A tryptophan on a loop of the target offers a broad, flat ring for a binder to pack against, near a second loop rich in cysteine and tyrosine. The target is a Matrin-type domain-containing protein from Enterobacterales. All structures and binding outcomes here are computational predictions, not measurements.

Target sequence: MALKRDKHDAVFSELVRERTNWCCDYCGNYFHHDHGNLHCSHFKSRRYKATRYHPFNAFAHCAGCHRKLGEDPYEFTIHANITYGEMTIDRVAHLAAVPIRLKPWQMDEIYQHMKTERKRLRELRAGGNIWRIEFTLPDWYQEGITYRMGEAA

Starting binder, a 94-residue minibinder: DDDDDDDIDILAKSFRHLSPKNRRKRRFFLRFAREIIKEAREYKKENGDLSFETIDQLLRKFVKKLEKDEDDPSIIFYFANKLSLALYAIVREQ

Folding the sequences together gives this model.
């Protein structure tokens, strides 16, 4: 059974693709007028809630690159390390291994934060920004889950 | 100096799947990117951090240089995105 997609996944996918100005993170091709062919691709599976919405666990990949990297995990790891750096990707991988349960109010905070970031990116694009713009998640999600790894042990 | 060379090597690796006909453009873009990366590292060294506003100004400078010689927005977006990743990596360093 594939994981169900919800409003959080929809906004996250939009952020991941918008931050690149609708360019594939792997091949670099521009998809601004063909949004359906640029996908939100996760390095660590969406099943891992600790990293499902982590900005550095996701990539904008065109359909061809998404399929290619899905079939070649070694190449995906190289690509991820080149994109965000080995230290960052190692942190993401460790975070993904931490079991967490997100309460409804935590999910709502994540959602509201992502909507605010989407507005900020849209305003920067309207102002003429054509390059990559990073977005964030709430600190407790993006950074604080690292400390919960030590507690889980 | 050595950090600047490492930054450029990492950036160049991200271009490894470019078509052969774009190789000459790649070298020119990397030369411009080297200047921007050096400026970013000098700014961080002098100020202790590298703000998103400064990154925005550096990327505007880079894009302005590219626009003098390149009309295709997809090529400009590609190189600007890769340089942006490199600059944000510098922000994340201790």
């Amino acid at each position: 059974m594939a994981l169900k997609r919800d409003k959080h996944d929809a906004v996250f996918s939009e952020l991941v693709r918008e931050r690149t100005n609708w360019c594939c993170d792997y091949c670099g091709n521009y998809f601004h007028h063909d949004h359906g062919n640029l996908h939100c691709s996760h390095f660590k599976s969406r099943r891992y809630k600790a990293t499902r919405y982590h900005p550095f666990n996701a990539f904008a990949h065109c359909a061809g690159c998404h399929r290619k990297l899905g079939e070649d995990p070694y190449e995906f790891t190289i690509h991820a390390n080149i994109t965000y750096g080995e230290m960052t990707i190692d942190r993401v991988a460790h975070l993904a291994a931490v079991p967490i349960r997100l309460k409804p109010w935590q999910m709502d905070e994540i959602y509201q934060h992502m909507k605010t970031e989407r507005k900020r990116l849209r305003e920067l694009r309207a102002g003429g920004n054509i390059w990559r713009i990073e977005f964030t998640l709430p600190d407790w999600y993006q950074e604080g889950i690292t400390y919960r790894m030590g507690e889980a042990a | 100096d050595d950090d600047d060379d490492d930054d450029i090597d990492i950036l160049a690796k991200s271009f490894r799947h470019l078509s052969p006909k774009n190789r000459r453009k790649r070298r020119f873009f990397l030369r411009f990117a080297r200047e921007i990366i050096k400026e970013a590292r000098e700014y961080k060294k002098e100020n202790g951090d590298l703000s998103f506003e400064t990154i925005d100004q550096l990327l505007r400078k880079f894009v302005k240089k590219l626009e003098k010689d390149e009309d295709d927005p997809s090529i400009i977006f590609y190189f600007a995105n890769k340089l942006s990743l490199a600059l944000y990596a510098i922000v994340r360093e201790q």

That tryptophan is W131, and the binder's helices 3 and 4 surround it. Helix 4 also crosses the target's cysteine-rich loop, C23 to Y30, which a binder loop approaches too. Every replacement is in the binder, and each step is compared with the current lead, initially the starting design.

We begin with H17G and Y78F. Binder H17 rests against target Y26, and binder Y78 against C27 and G28. Due to this pair, the predicted interaction is greatly reinforced, and the variant becomes the current lead. F78 lies on C23 and G28, while binder S19 and N22 gain hydrogen bonds to the backbone of target C27 and G28. Flexible glycine may let the binder loop settle closer, though neither replacement is tested alone.

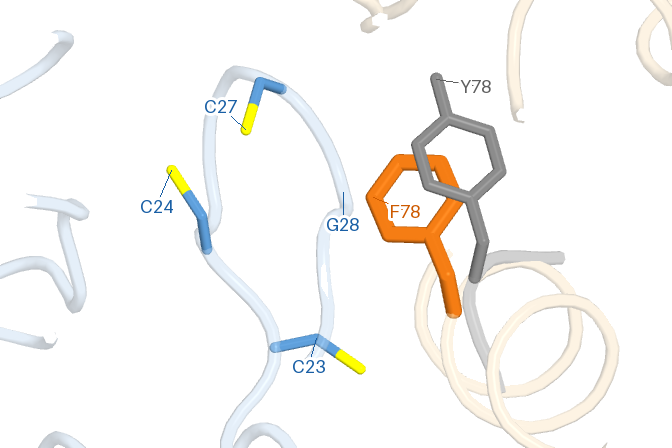
Y78F beside target C23, C27 and G28, with the old side chain gray, the new one orange and target residues blue. In every panel, a dashed line is a polar contact in that particular model; the text goes by what most predictions agree on, which may be fewer bonds.

Next come S74E and N81Y, in helix 4. S74 touches target Y30, while N81 packs against T20 and hydrogen-bonds to R132. Adding these should make binding much weaker, so the lead stands. No reliable bound arrangement emerges. Both side chains grow, so crowding is a plausible cause.

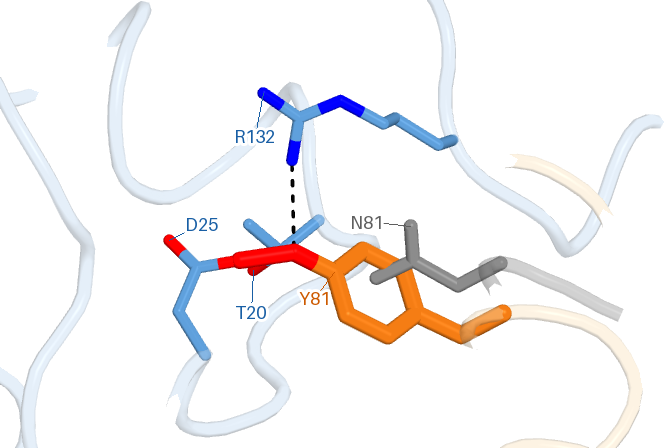
N81Y with target T20, D25 and R132.

L18Y and K82M alter a loop leucine that grazes target Y26 and C27 and a lysine that hydrogen-bonds to the backbone of target D25. For this variant, predicted binding strength shrinks, and we keep the lead. Y18 adds little contact, M82 has no lasting partner, and binder S19 loses its bonds to C27 and N29. The disturbed loop may be the cost.

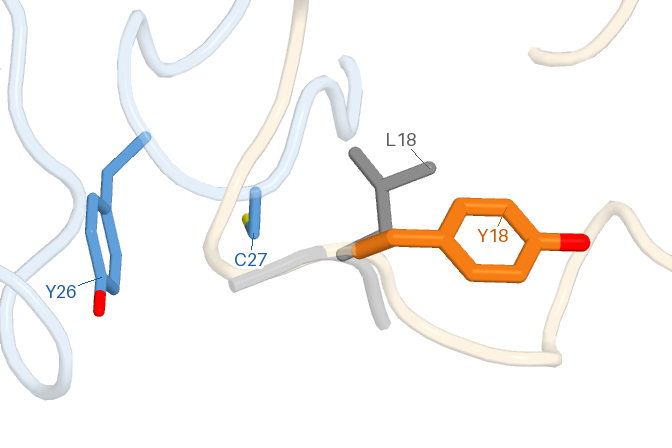
L18Y with target Y26 and C27.

The following step pairs D6R, which is off the interface, with R92A, where arginine only brushes target Y84. With both in place, modelled binding is stronger than for the current lead, and both carry forward. Neither new residue holds a contact, although binder Y88 gains a hydrogen bond to the backbone of target R132. The effect is presumably indirect.

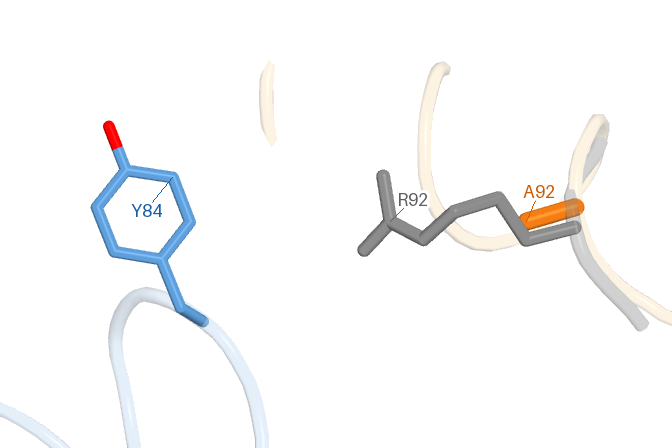
R92A with target Y84.

Now take D56E, F77W, L85M and Y88W. On the target, D56 touches W131, F77 touches Y30 and I130, L85 touches Y84 and R132, and Y88 bonds to R132 and packs against E134. This variant's predicted engagement fades sharply, and it is dropped. Three positions keep similar contacts, but W88 loses its partners, and binder N81's bond to R132 disappears. Tryptophan lacks tyrosine's hydroxyl, which may explain part of the loss.

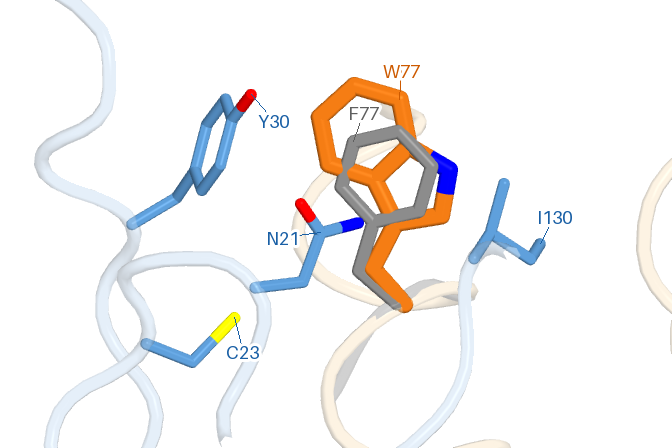
F77W with target N21, C23, Y30 and I130.

N81T and K82N change the neighbors that hydrogen-bond to target R132 and D25, respectively. The prediction is of a much worse binder, leaving the lead unchanged. The complex has no dependable placement. Threonine is smaller than the tyrosine tried at 81, so bulk alone seems insufficient as an explanation; asparagine's particular geometry may matter.

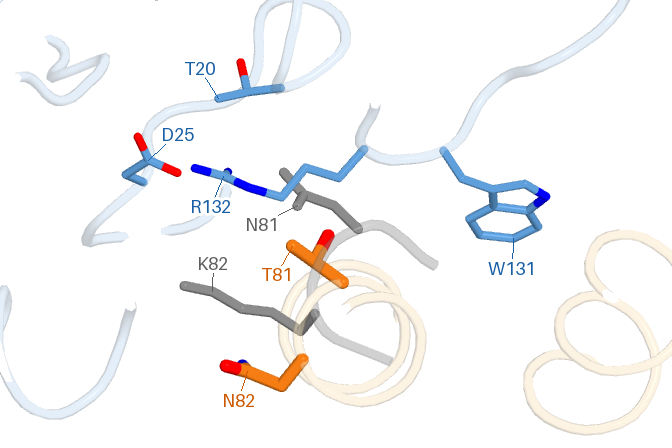
N81T and K82N with target T20, D25, W131 and R132.

Consider R16K, G17S, D56N and L59M. Binder R16 forms a salt bridge with target E75 and packs against I78, G17 skims Y26 and C27, and D56 and L59 touch W131. Due to these replacements, the modelled interaction is severely undermined, and none is kept. S17 bonds to Y26's backbone and the W131 contacts remain, but K16 loses its partners and binder N22 loses bonds to C27 and N29. Keeping a positive charge seems not to preserve arginine's fit.

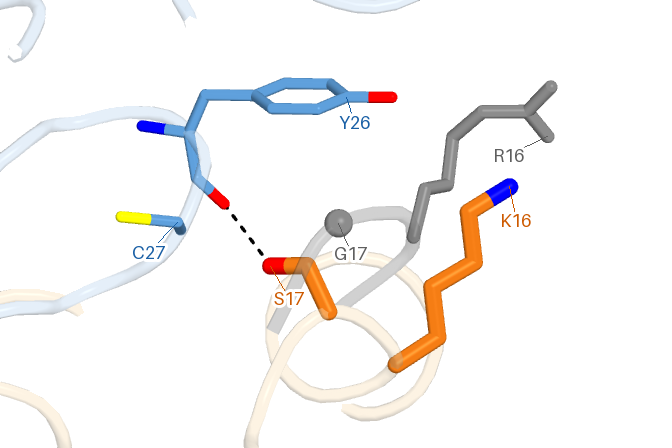
R16K and G17S with target Y26 and C27, the old binder laid onto the new pose.

Another step combines K13M, L59V, A80P and K82R. K13 grazes target I82, L59 and A80 pack against W131, and K82 bonds to D25. Adding these is expected to make binding far weaker, so the lead stays. R82 keeps the bond, but the shorter V59 no longer holds W131. Proline, which lacks a backbone NH, may also distort helix 4.

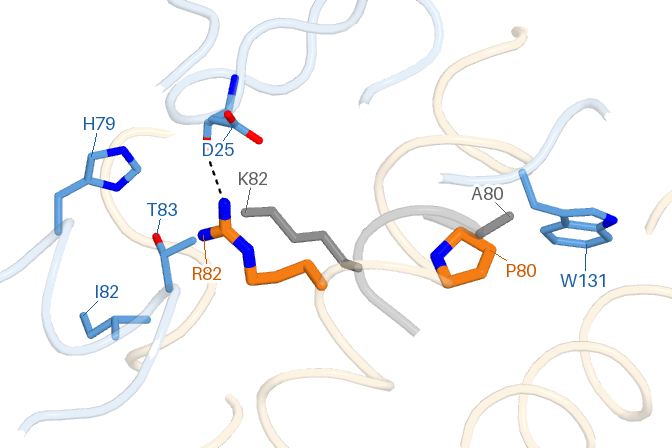
K82R and A80P with target D25, I82, T83 and W131.

I75V changes a residue with no lasting target contact, and F77I changes the ring against target Y30 and I130. For this variant, computed binding strength falls, and it is set aside. I77 also reaches N21 and C23, yet binder N81 and Y88 lose their bonds to R132. A branched side chain may seat the helix differently; more neighbors need not mean a better fit.

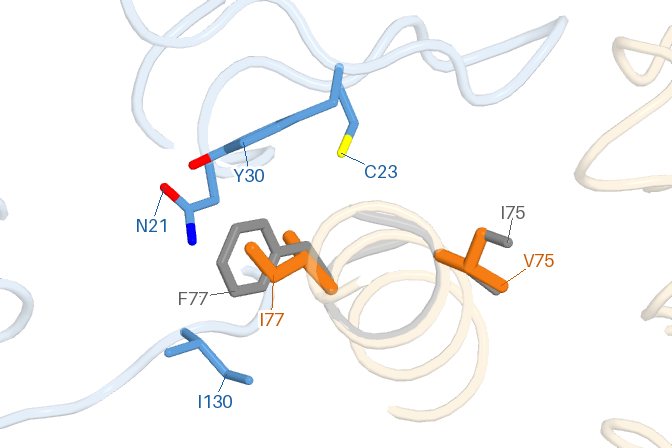
F77I and I75V with target N21, C23, Y30 and I130.

We turn to S51T, L59M, S74G and F78Y. S51 is off the interface, L59 touches target W131, S74 touches Y30, and F78 touches C23 and G28. With these in place, predicted binding is stronger, making this the current lead. M59 and Y78 keep the same partners, and G74 barely meets the target. Binder R60 and S84 gain bonds to the backbone of G127 and R132, while K82's bond to D25 goes. Removing the side chain at 74 may allow closer seating, but the credit cannot be divided.

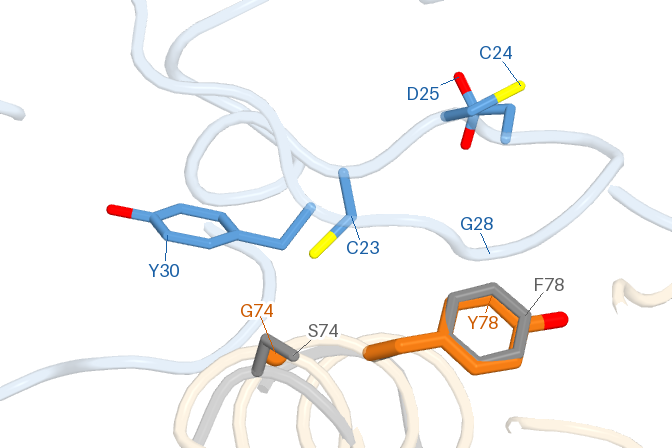
F78Y and S74G with target C23, D25, G28 and Y30.

Then come L18V, D56S, M59A and R60T. L18 lightly touches the target's cysteine-rich loop; the other three pack against W131, with R60 also bonding to G127. Engagement with the target likely fades, and the lead is retained. S56 and A59 still touch W131, but T60 hardly does and loses the G127 bond. Shorter side chains probably cover the ring less well.

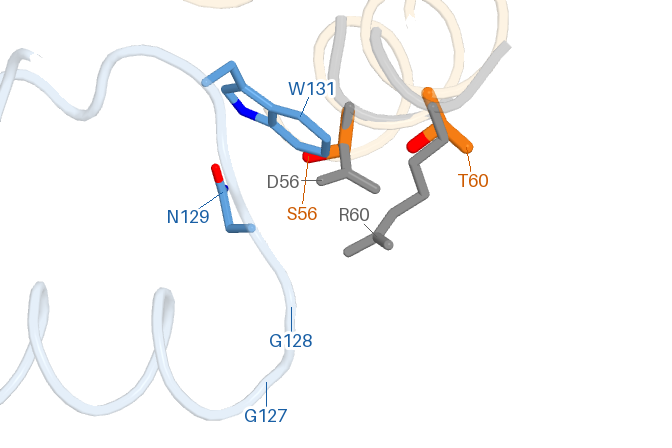
R60T and D56S with target G127, G128, N129 and W131.

In D56Q with F77H, the aspartate touches target W131 and the phenylalanine touches N21, Y30 and I130. This is predicted to be a far worse binder and is not adopted. Q56 stays on W131 and H77 forms hydrogen bonds with N21 and Y30, while binder R60 loses its G127 bond. New polar bonds may not repay the loss of a hydrophobic ring beside I130.

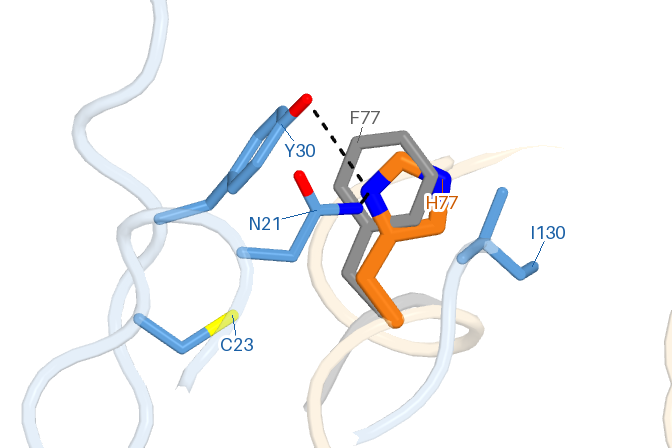
F77H with target N21, C23, Y30 and I130.

S14A and S19Q replace a serine that grazes target I82 and one that bonds to N29 and, backbone to backbone, to C27. Due to this pair, the predicted interaction is heavily undermined, so the lead holds. Neither new residue keeps a contact, and binder N22 loses its C27 bond. Glutamine may be too long for this close approach.

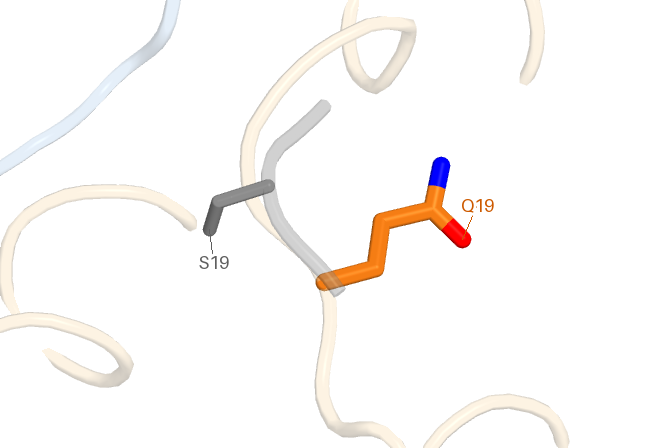
S19Q, with the old binder laid onto the new pose and no target residue near enough to draw.

Now pair V63L, at a valine against target I130 and W131, with K82N, at a lysine now just brushing target I82. Adding them should make binding much weaker, and both are discarded. L63 keeps the same partners, but binder R60 and N22 lose bonds to G127 and N29. The larger leucine may shift the binder, though K82N also appeared in an earlier predicted loss.

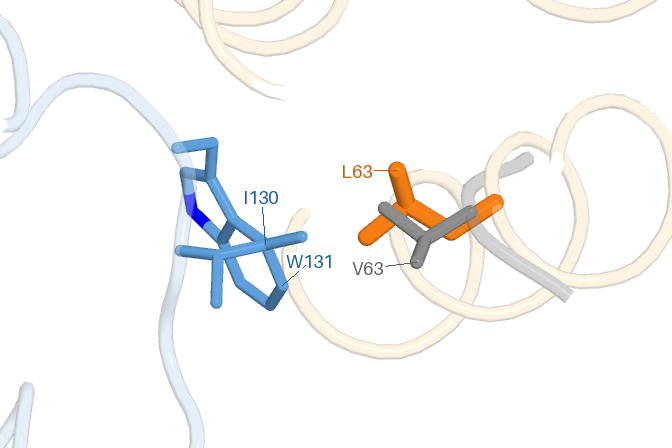
V63L with target I130 and W131.

F52Q changes a residue without steady target contact, and Y78F revisits the ring on target C23 and G28. For this variant, predicted binding strength persists at about the same level, and the lead is unchanged. F78 keeps both partners, suggesting that the hydroxyl matters little here.

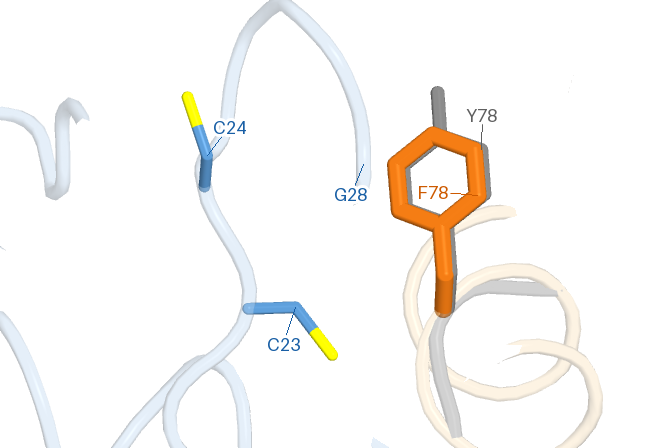
Y78F with target C23, C24 and G28.

S19P and F77L alter the serine bonded to target C27 and N29 and the ring against N21, Y30 and I130. With these in place, modelled binding is far weaker than for the current lead, which stays. P19 merely packs against C27, binder N22 loses its backbone partners, and L77 leaves Y30 while reaching C23 and H32. Proline can donate no hydrogen bond, and leucine offers no flat face, so either could contribute.

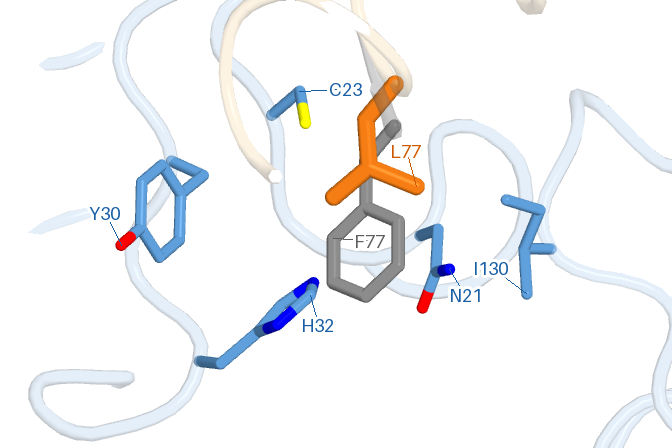
F77L with target N21, C23, Y30, H32 and I130.

The best design overall carries D6R, H17G, S51T, L59M, S74G and R92A, with position 78 back to tyrosine. Its interface is confidently modelled, and it is predicted to bind far better than the start.

Final sequence: DDDDDRDIDILAKSFRGLSPKNRRKRRFFLRFAREIIKEAREYKKENGDLTFETIDQLMRKFVKKLEKDEDDPGIIFYFANKLSLALYAIVAEQ

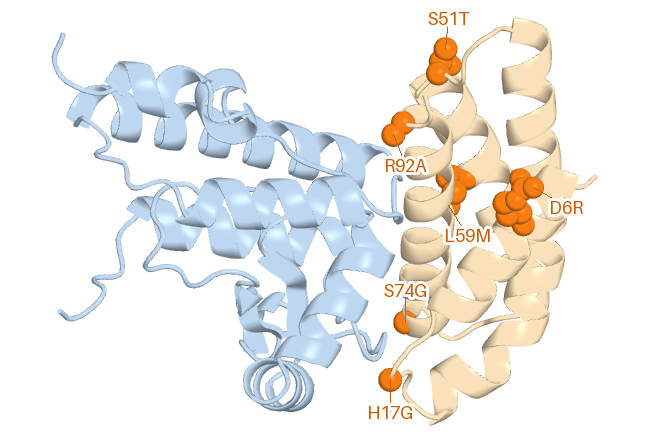
The final complex, target pale blue and binder pale orange, with side chains that differ from the start as orange spheres.

What does this target want? Since replacements always came in groups, each preference is an inference. The predictions favor enclosing target W131 with binder D56, methionine or leucine at 59, a long R60 that reaches G127, and compact V63 and A80. They favor phenylalanine at 77 against target Y30 and I130, either phenylalanine or tyrosine at 78, and little or no side chain at 17 and 74. Polar anchors complete the interface: binder R16 pairs with target E75, S19 and N22 bond along C27 to N29, and N81, S84 and Y88 bond to R132. The predictions argue against exchanging these anchors or F77, shortening the residues around W131, and putting proline at 19 or 80.